Client: The target is a Knr4/Smi1-like domain-containing protein from Streptomyces: MDIPRLIGQLMSVRVVEYLEEDPVGLFPIPRLYPPAGPQQVRALEVRAGQQLEAGYRTFLSLSDGLDGFHLTMPLFGCKDWREEDGMGAASLRFLDGLRDTGIPADVGLPEDVTLFPVSVNRDVSQGVFMLDLPERWWWVGGEGSSSFFETFADLLKYAIDPSRCHPASTWHERTSLQYRLVGATLGAR

The starting minibinder is: MTKEEFKELLKEVEKLLDELDIDPDNKEKLKAGLKEYERIFDEDEDDREYVENAILIMKKGLES

A model of the two together, with the target as the first chain:
């Protein structure tokens, strides 16, 4: 499916929400940015420590980030990693907090999973991570909720209308072990 | 893009909204959103490209 169409649907839902639910201007009108260049995307991929998920790479070729993804949560582009005290840096502090409290293990993630943040809210209490697992996306929501998605398209469909989606809330240990064994068999990292 | 091109793009999106079987209240809110994007385009030169991209992508989301 068509990442541009899903982004368009998301923007439509979010502009309506912005007009209805932001009486004091707490979060931005949804906006897109100029596309990321190929060198910027490659540098982001190095920073991520994993190949960028295909849907997210397509998104960056359309827009280097998106404001208004979910309330105060943007979707990061390459630009969000330029500043030492920007949203990228805040997302790394959020990830450190999750690791310190054992939340990745509590939801079944393997100890050696690579996690790369692509969103964090203003309060640094919720976020979205790209994973180097078959489920490429993990959304850590309010009140300790978790949702896992295979593709960026699935993540976008959930953001558009969560009532039509039933994502897994945990990663299965058996799948995690099987993934590790396949990786070790196929070669060194 | 030029202001004239942007206004034509907005007309195309409004036409799509009128052709779709959308809840009338939501359609009115979407049209109000287009007006807000037009205001930003007119008043903030630095944000024009962001708004242009938003409208172009919203058009794609409305097309079946």
């Amino acid at each position: 499916m068509d990442i541009p169409r899903l982004i368009g649907q998301l923007m439509s839902v979010r502009v309506v929400e912005y007009l209805e639910e932001d009486p004091v201007g707490l979060f931005p009108i949804p906006r897109l940015y100029p596309p990321a260049g190929p060198q910027q995307v490659r540098a982001l991929e190095v920073r991520a420590g994993q190949q960028l998920e295909a849907g997210y790479r397509t998104f960056l070729s359309l827009s280097d980030g998106l404001d208004g993804f979910h309330l105060t949560m943007p979707l990061f582009g390459c630009k969000d990693w330029r500043e030492e005290d920007g949203m990228g840096a805040a997302s790394l502090r959020f990830l450190d907090g999750l690791r310190d409290t054992g939340i990745p293990a509590d939801v079944g993630l393997p100890e050696d999973v690579t996690l790369f943040p692509v969103s964090v809210n203003r309060d640094v209490s919720q976020g979205v991570f790209m994973l180097d697992l078959p489920e490429r996306w993990w959304w850590v929501g309010g009140e300790g909720s978790s949702s896992f998605f295979e593709t960026f398209a699935d993540l976008l469909k959930y953001a558009i209308d969560p009532s039509r989606c039933h994502p897994a809330s945990t990663w299965h240990e058996r799948t995690s072990l099987q993934y590790r064994l396949v990786g070790a068999t196929l070669g060194a990292r | 893009m030029t202001k004239e091109e942007f206004k034509e793009l907005l007309k195309e999106v409004e036409k799509l909204l009128d052709e779709l079987d959308i809840d009338p209240d939501n359609k009115e809110k979407l049209k109000a959103g287009l007006k807000e994007y037009e205001r930003i385009f007119d008043e903030d030169e630095d944000d024009r490209e962001y708004v242009e991209n938003a409208i172009l992508i919203m058009k794609k989301g409305l097309e079946s």

Consultant: Every structure and outcome here is a computed prediction, unconfirmed by experiment.

Client: The first step is N53W. Binder Asn53 lies against target Leu32 and hydrogen-bonds to the backbone of target Tyr33.

Consultant: Predicted binding is reduced. Trp53 reaches target Leu32, Tyr33 and Pro35, and its hydrogen bond goes to the backbone of target Leu62 instead. The ring may be too bulky here.

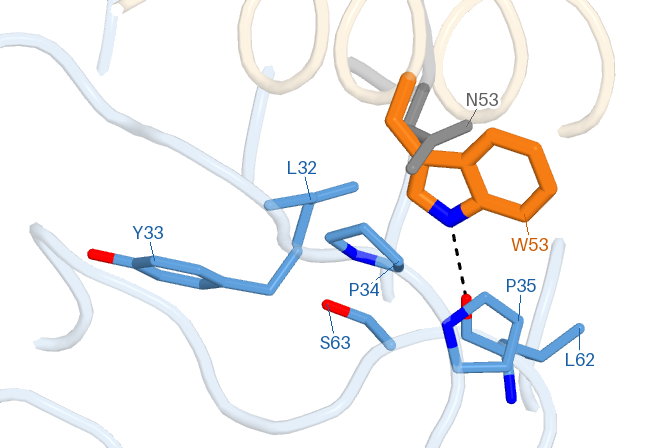
N53W near target Leu32, Tyr33 and Pro35, with the old side chain gray, the new one orange and target residues blue. These views use one predicted model apiece and draw its polar contacts as dashes; the text goes by what most predictions agree on, which may be fewer bonds.

Client: What about L30A+L62H? Binder Leu30 rests on target Ser12 and Val16, while binder Leu62 has no consistent contact.

Consultant: The pair is predicted to be severely damaging, leaving no reliable binding pose. Alanine probably covers too little of the target helix, though His62 may share the blame.

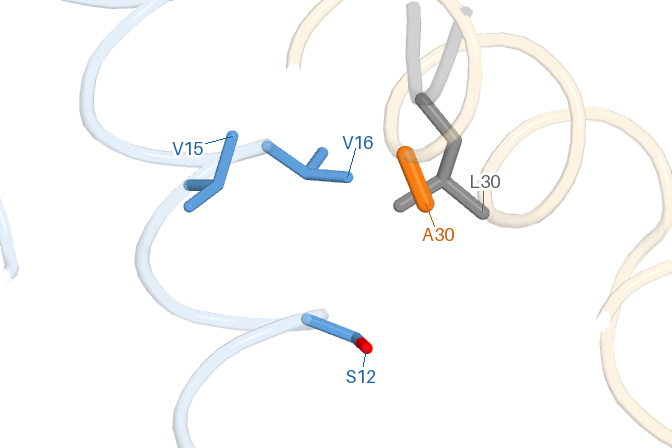
L30A beside target Ser12, Val15 and Val16.

Client: And I57Y? Binder Ile57 touches target Ile7, Gly8 and Leu32.

Consultant: Predicted binding is improved, so this becomes the parent sequence. Tyr57 gives up Gly8 but spans target Pro4, Ile7, Leu32 and Leu62, a nonpolar patch that plausibly suits a broad ring. Binder Leu30 and Met58 also reach target Val15.

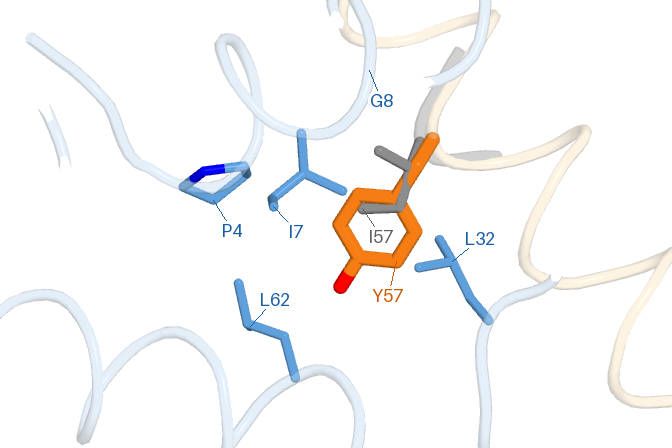
I57Y among target Pro4, Ile7, Leu32 and Leu62.

Client: Take Y37G. Binder Tyr37 sits on target Val15 and Ile29 and hydrogen-bonds to the backbone of target Pro30.

Consultant: It is predicted to destabilize the complex greatly, and no convincing pose emerges. Glycine offers neither the ring nor its hydroxyl, and may also loosen the binder's second helix.

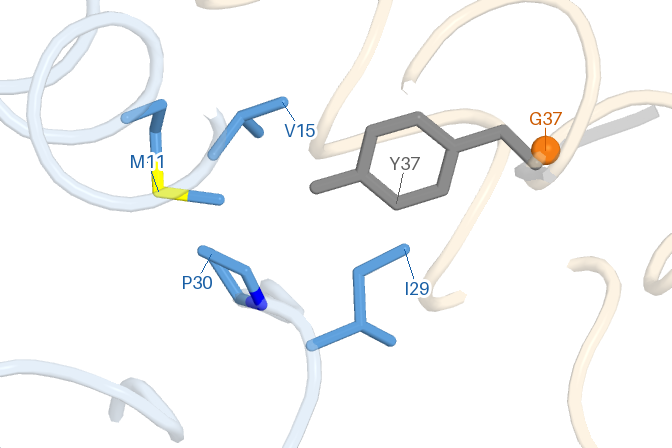
Y37G overlaid on the parent's pose, near target Val15, Ile29 and Pro30.

Client: How does N53L+I55V fare? Binder Asn53 meets target Leu32 and Tyr33, and binder Ile55 makes no lasting contact.

Consultant: It is superior by the score, and both edits enter the parent sequence. Leu53 loses the hydrogen bond but lines target Leu32, Tyr33 and Pro34, while Val55 stays off the interface. Leucine may fit this nonpolar loop without tryptophan's bulk, although neither edit is tested alone.

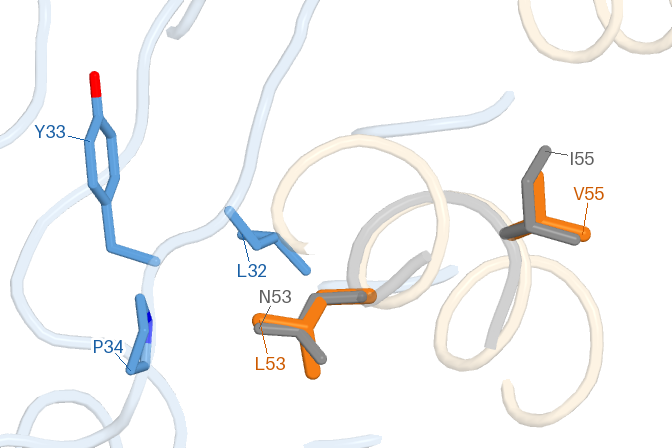
N53L+I55V, with target Leu32, Tyr33 and Pro34.

Client: Consider Y50L+K60I. Binder Tyr50 covers target Arg31 through Pro34, and binder Lys60 only grazes target Pro4 and Arg5.

Consultant: The combination is predicted to be advantageous and is carried forward. Leu50 keeps target Arg31, Leu32 and Tyr33, and Ile60 settles on target Pro4. Trading a charge for hydrocarbon beside that proline could help, but contacts also shift along the binder's second helix, so the credit is uncertain.

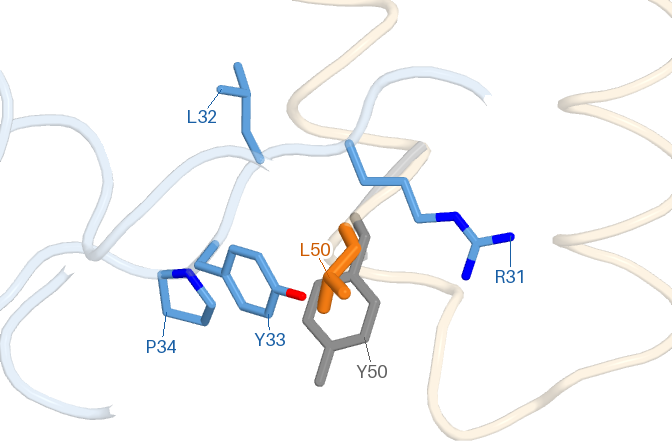
Y50L against target Arg31, Leu32, Tyr33 and Pro34.

Client: What does A54I do? Binder Ala54 just brushes target Met11, Pro30, Arg31 and Leu32.

Consultant: Predicted binding is sharply reduced, with no dependable pose. The sparse contact probably reflects a tight space, too shallow for a branched side chain.

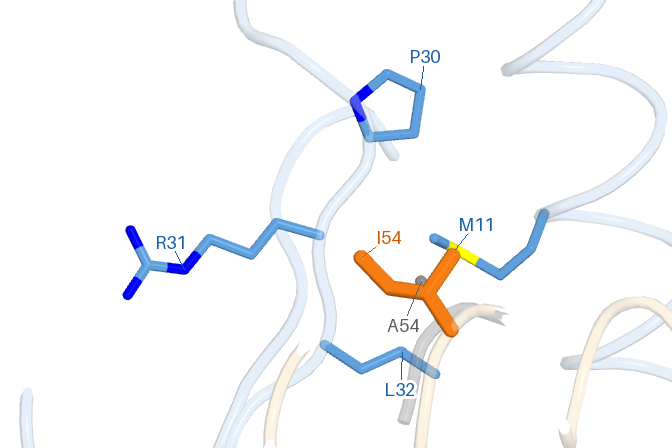
A54I facing target Met11, Pro30, Arg31 and Leu32.

Client: And G33L? Binder Gly33 makes only faint contact with target Val15, Leu19 and Ile29.

Consultant: This is far inferior by the score, and the binder finds no clear placement. Glycine likely lets its helix lie close to the target, where leucine would collide.

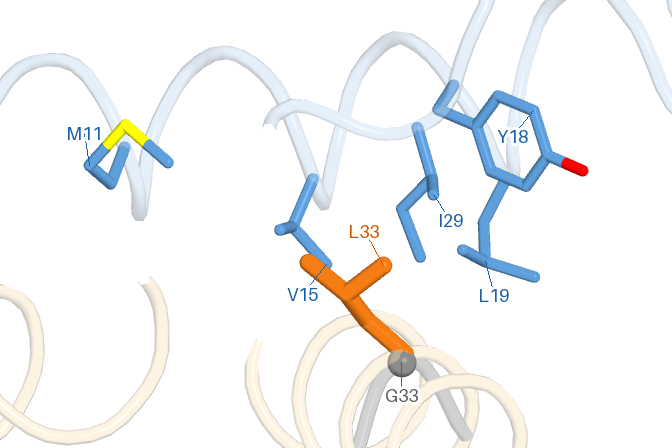
G33L overlaid on the parent's pose, near target Val15, Leu19 and Ile29.

Client: Suppose we make A32V+D47S. Binder Ala32 touches target Leu19, and binder Asp47 forms a salt bridge with target Arg31.

Consultant: Predicted binding is essentially unchanged, so the parent sequence stays. Val32 still meets Leu19, and Ser47 hydrogen-bonds to Arg31. Either that bond substitutes for the salt bridge, or the bridge contributes little.

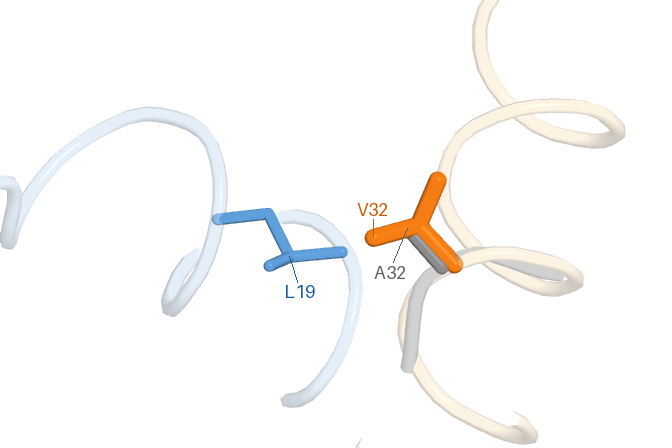
A32V next to target Leu19.

Client: What of N26V+L30H? Binder Asn26 touches target Val16, and binder Leu30 now spans target Ser12, Val15 and Val16.

Consultant: The edits are predicted to be tolerated, without a gain that would keep them. Val26 stays on Val16, while His30 preserves leucine's contacts and hydrogen-bonds to Ser12. Given the alanine variant, size may matter more here than strict hydrophobicity.

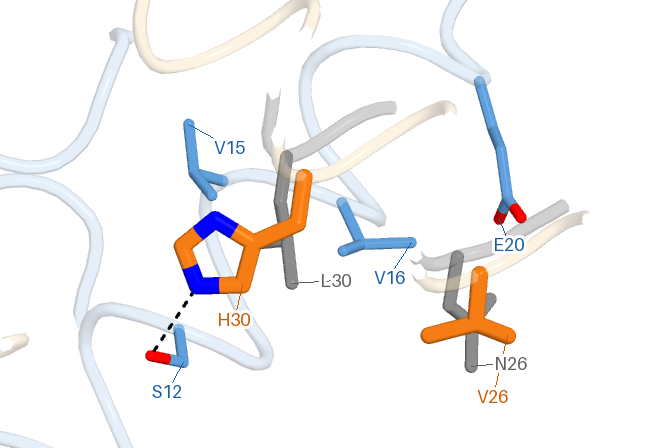
N26V+L30H along target Ser12, Val15, Val16 and Glu20.

Client: Then D47A, at the binder aspartate that pairs with target Arg31?

Consultant: It is about level by the score and is not adopted. Ala47 hardly reaches Arg31 and has no side-chain hydrogen bond to offer, which suggests the salt bridge is dispensable. Water often competes effectively with such charge pairs.

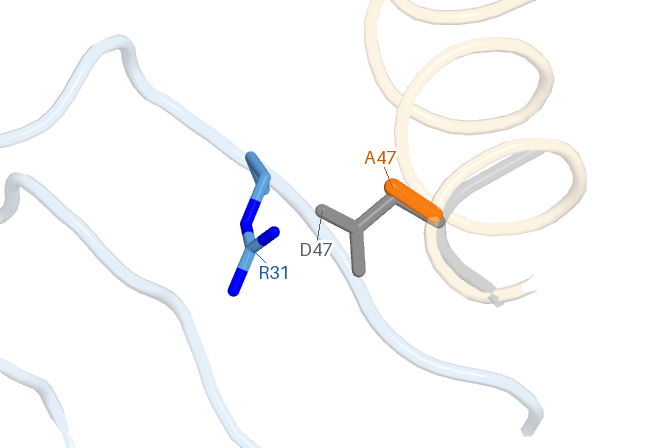
D47A opposite target Arg31.

Client: How about A32P+A54P? Binder Ala32 lies on target Leu19, and binder Ala54 skims target Met11 and the Pro30 to Leu32 stretch.

Consultant: The pair is predicted to destabilize the complex. Binder Pro54 presses on target Met11, Arg31 and Leu32, while Pro32 nearly loses Leu19, and several neighboring contacts slip. Proline disrupts a helix's backbone hydrogen bonding, so either edit could be responsible.

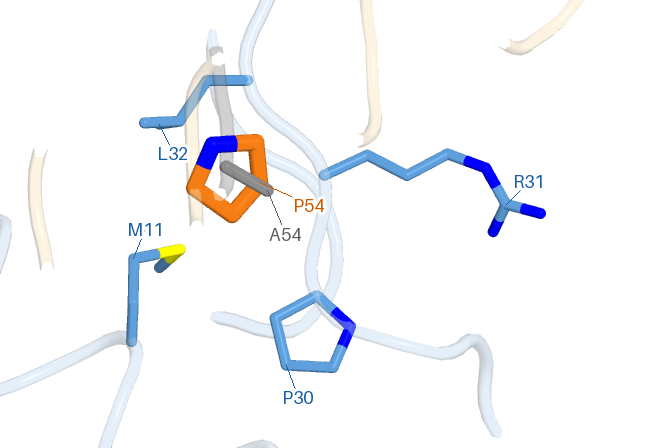
A54P beside target Met11, Pro30, Arg31 and Leu32.

Client: Now A54R+M58G. Binder Ala54 and Met58 both face target Met11, the first lightly and the second in full contact.

Consultant: Predicted binding is heavily reduced, and no credible pose remains. Arginine probably crowds the site and puts positive charge near target Arg31, while glycine removes the contact with Met11. Their effects cannot be separated.

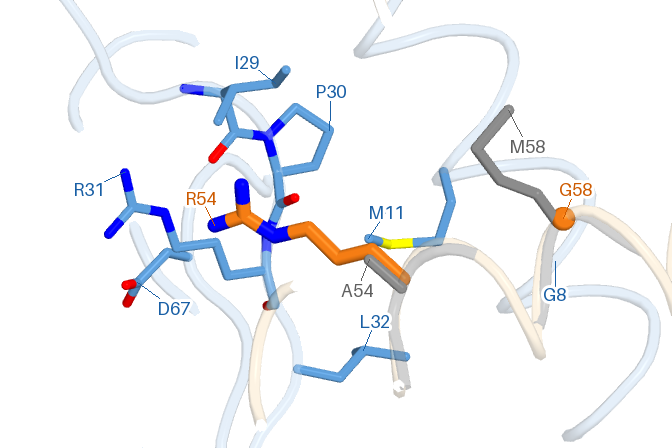
A54R+M58G overlaid on the parent's pose, near target Met11, Pro30, Arg31 and Leu32.

Client: What happens with K29M+Y57F? Binder Lys29 runs along target Val16, Leu19 and Glu20, forming a salt bridge with the glutamate. Binder Tyr57 covers target Pro4, Ile7, Leu32 and Leu62.

Consultant: The change is predicted to be neutral, and the parent sequence stands. Both new residues keep the same neighbors, though the salt bridge disappears. Nonpolar contact seems to matter more than the charge or the hydroxyl.

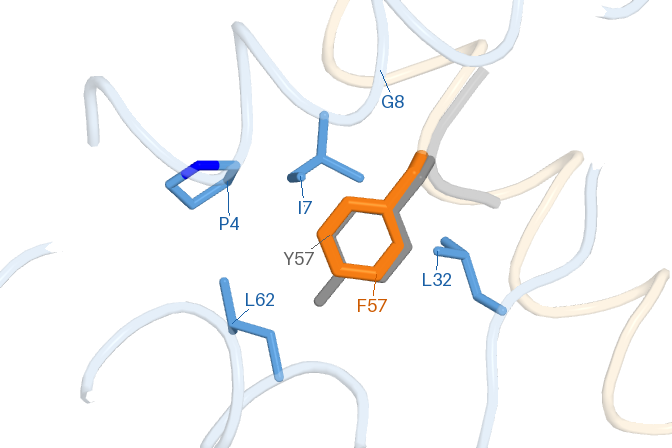
Y57F among target Pro4, Ile7, Leu32 and Leu62.

Client: And E49L+Y57F? Binder Glu49 leans on target Pro34, and binder Tyr57 occupies that same nonpolar patch.

Consultant: Predicted binding is roughly unchanged, so neither edit is kept. Leu49 still touches Pro34, and Phe57 again matches tyrosine's contacts, reinforcing the idea that the ring is what counts.

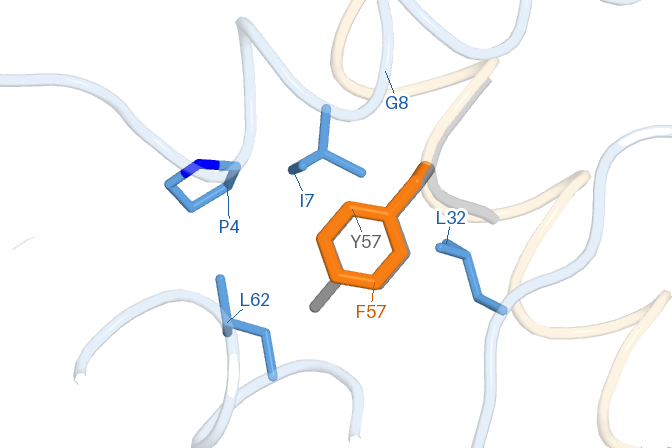
Y57F with target Pro4, Ile7, Gly8, Leu32 and Leu62.

Client: Take A54V+L62F. Binder Ala54 sits lightly against target Met11 and Pro30 to Leu32, and binder Leu62 scarcely meets target Ser12.

Consultant: This is inferior by the score. Val54 contacts target Met11, Arg31 and Leu32, and Phe62 remains marginal, but binder Asn26, Lys29 and Leu30 each lose a contact. Even valine may wedge the partners apart, although Phe62 could contribute.

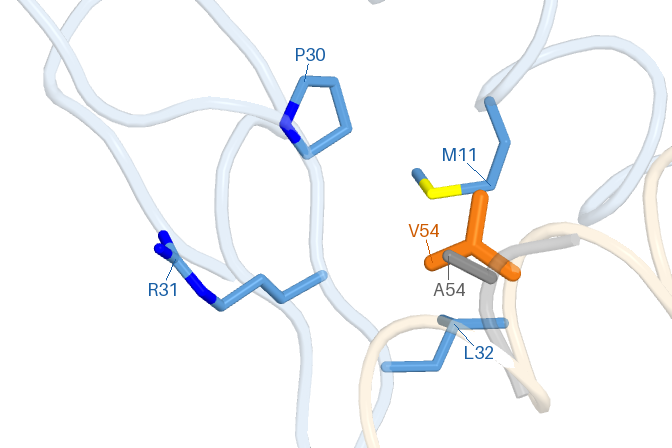
A54V against target Met11, Pro30, Arg31 and Leu32.

Client: Which design comes out best?

Consultant: The one carrying Y50L+N53L+I55V+I57Y+K60I, which is far superior to the start by the score and has a confidently predicted interface: MTKEEFKELLKEVEKLLDELDIDPDNKEKLKAGLKEYERIFDEDEDDRELVELAVLYMKIGLES

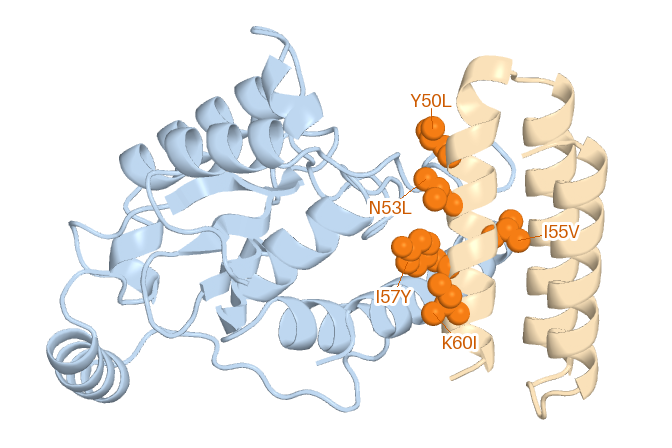
The final complex, with the target pale blue, the binder pale orange and the changed side chains as orange spheres.

Client: So what does this target want from a binder?

Consultant: The predictions favor close, largely nonpolar contact from the binder's second and third helices. They favor an aromatic ring at binder position 57, over target Pro4, Ile7, Leu32 and Leu62, and Tyr37 against target Val15, Ile29 and Pro30. Evidence from paired edits supports leucines at binder positions 50 and 53 along the target's Arg31 to Pro34 loop, Ile60 on target Pro4, leucine or histidine at 30 near target Val16, and keeping Met58 on target Met11.

The salt bridges from binder Lys29 and Asp47 appear optional. The predictions argue against tryptophan at 53, prolines within these helices, and stripping the side chains at 30, 37 or 58. They also favor keeping binder Gly33 and Ala54 small, since the target seems to leave little room at either.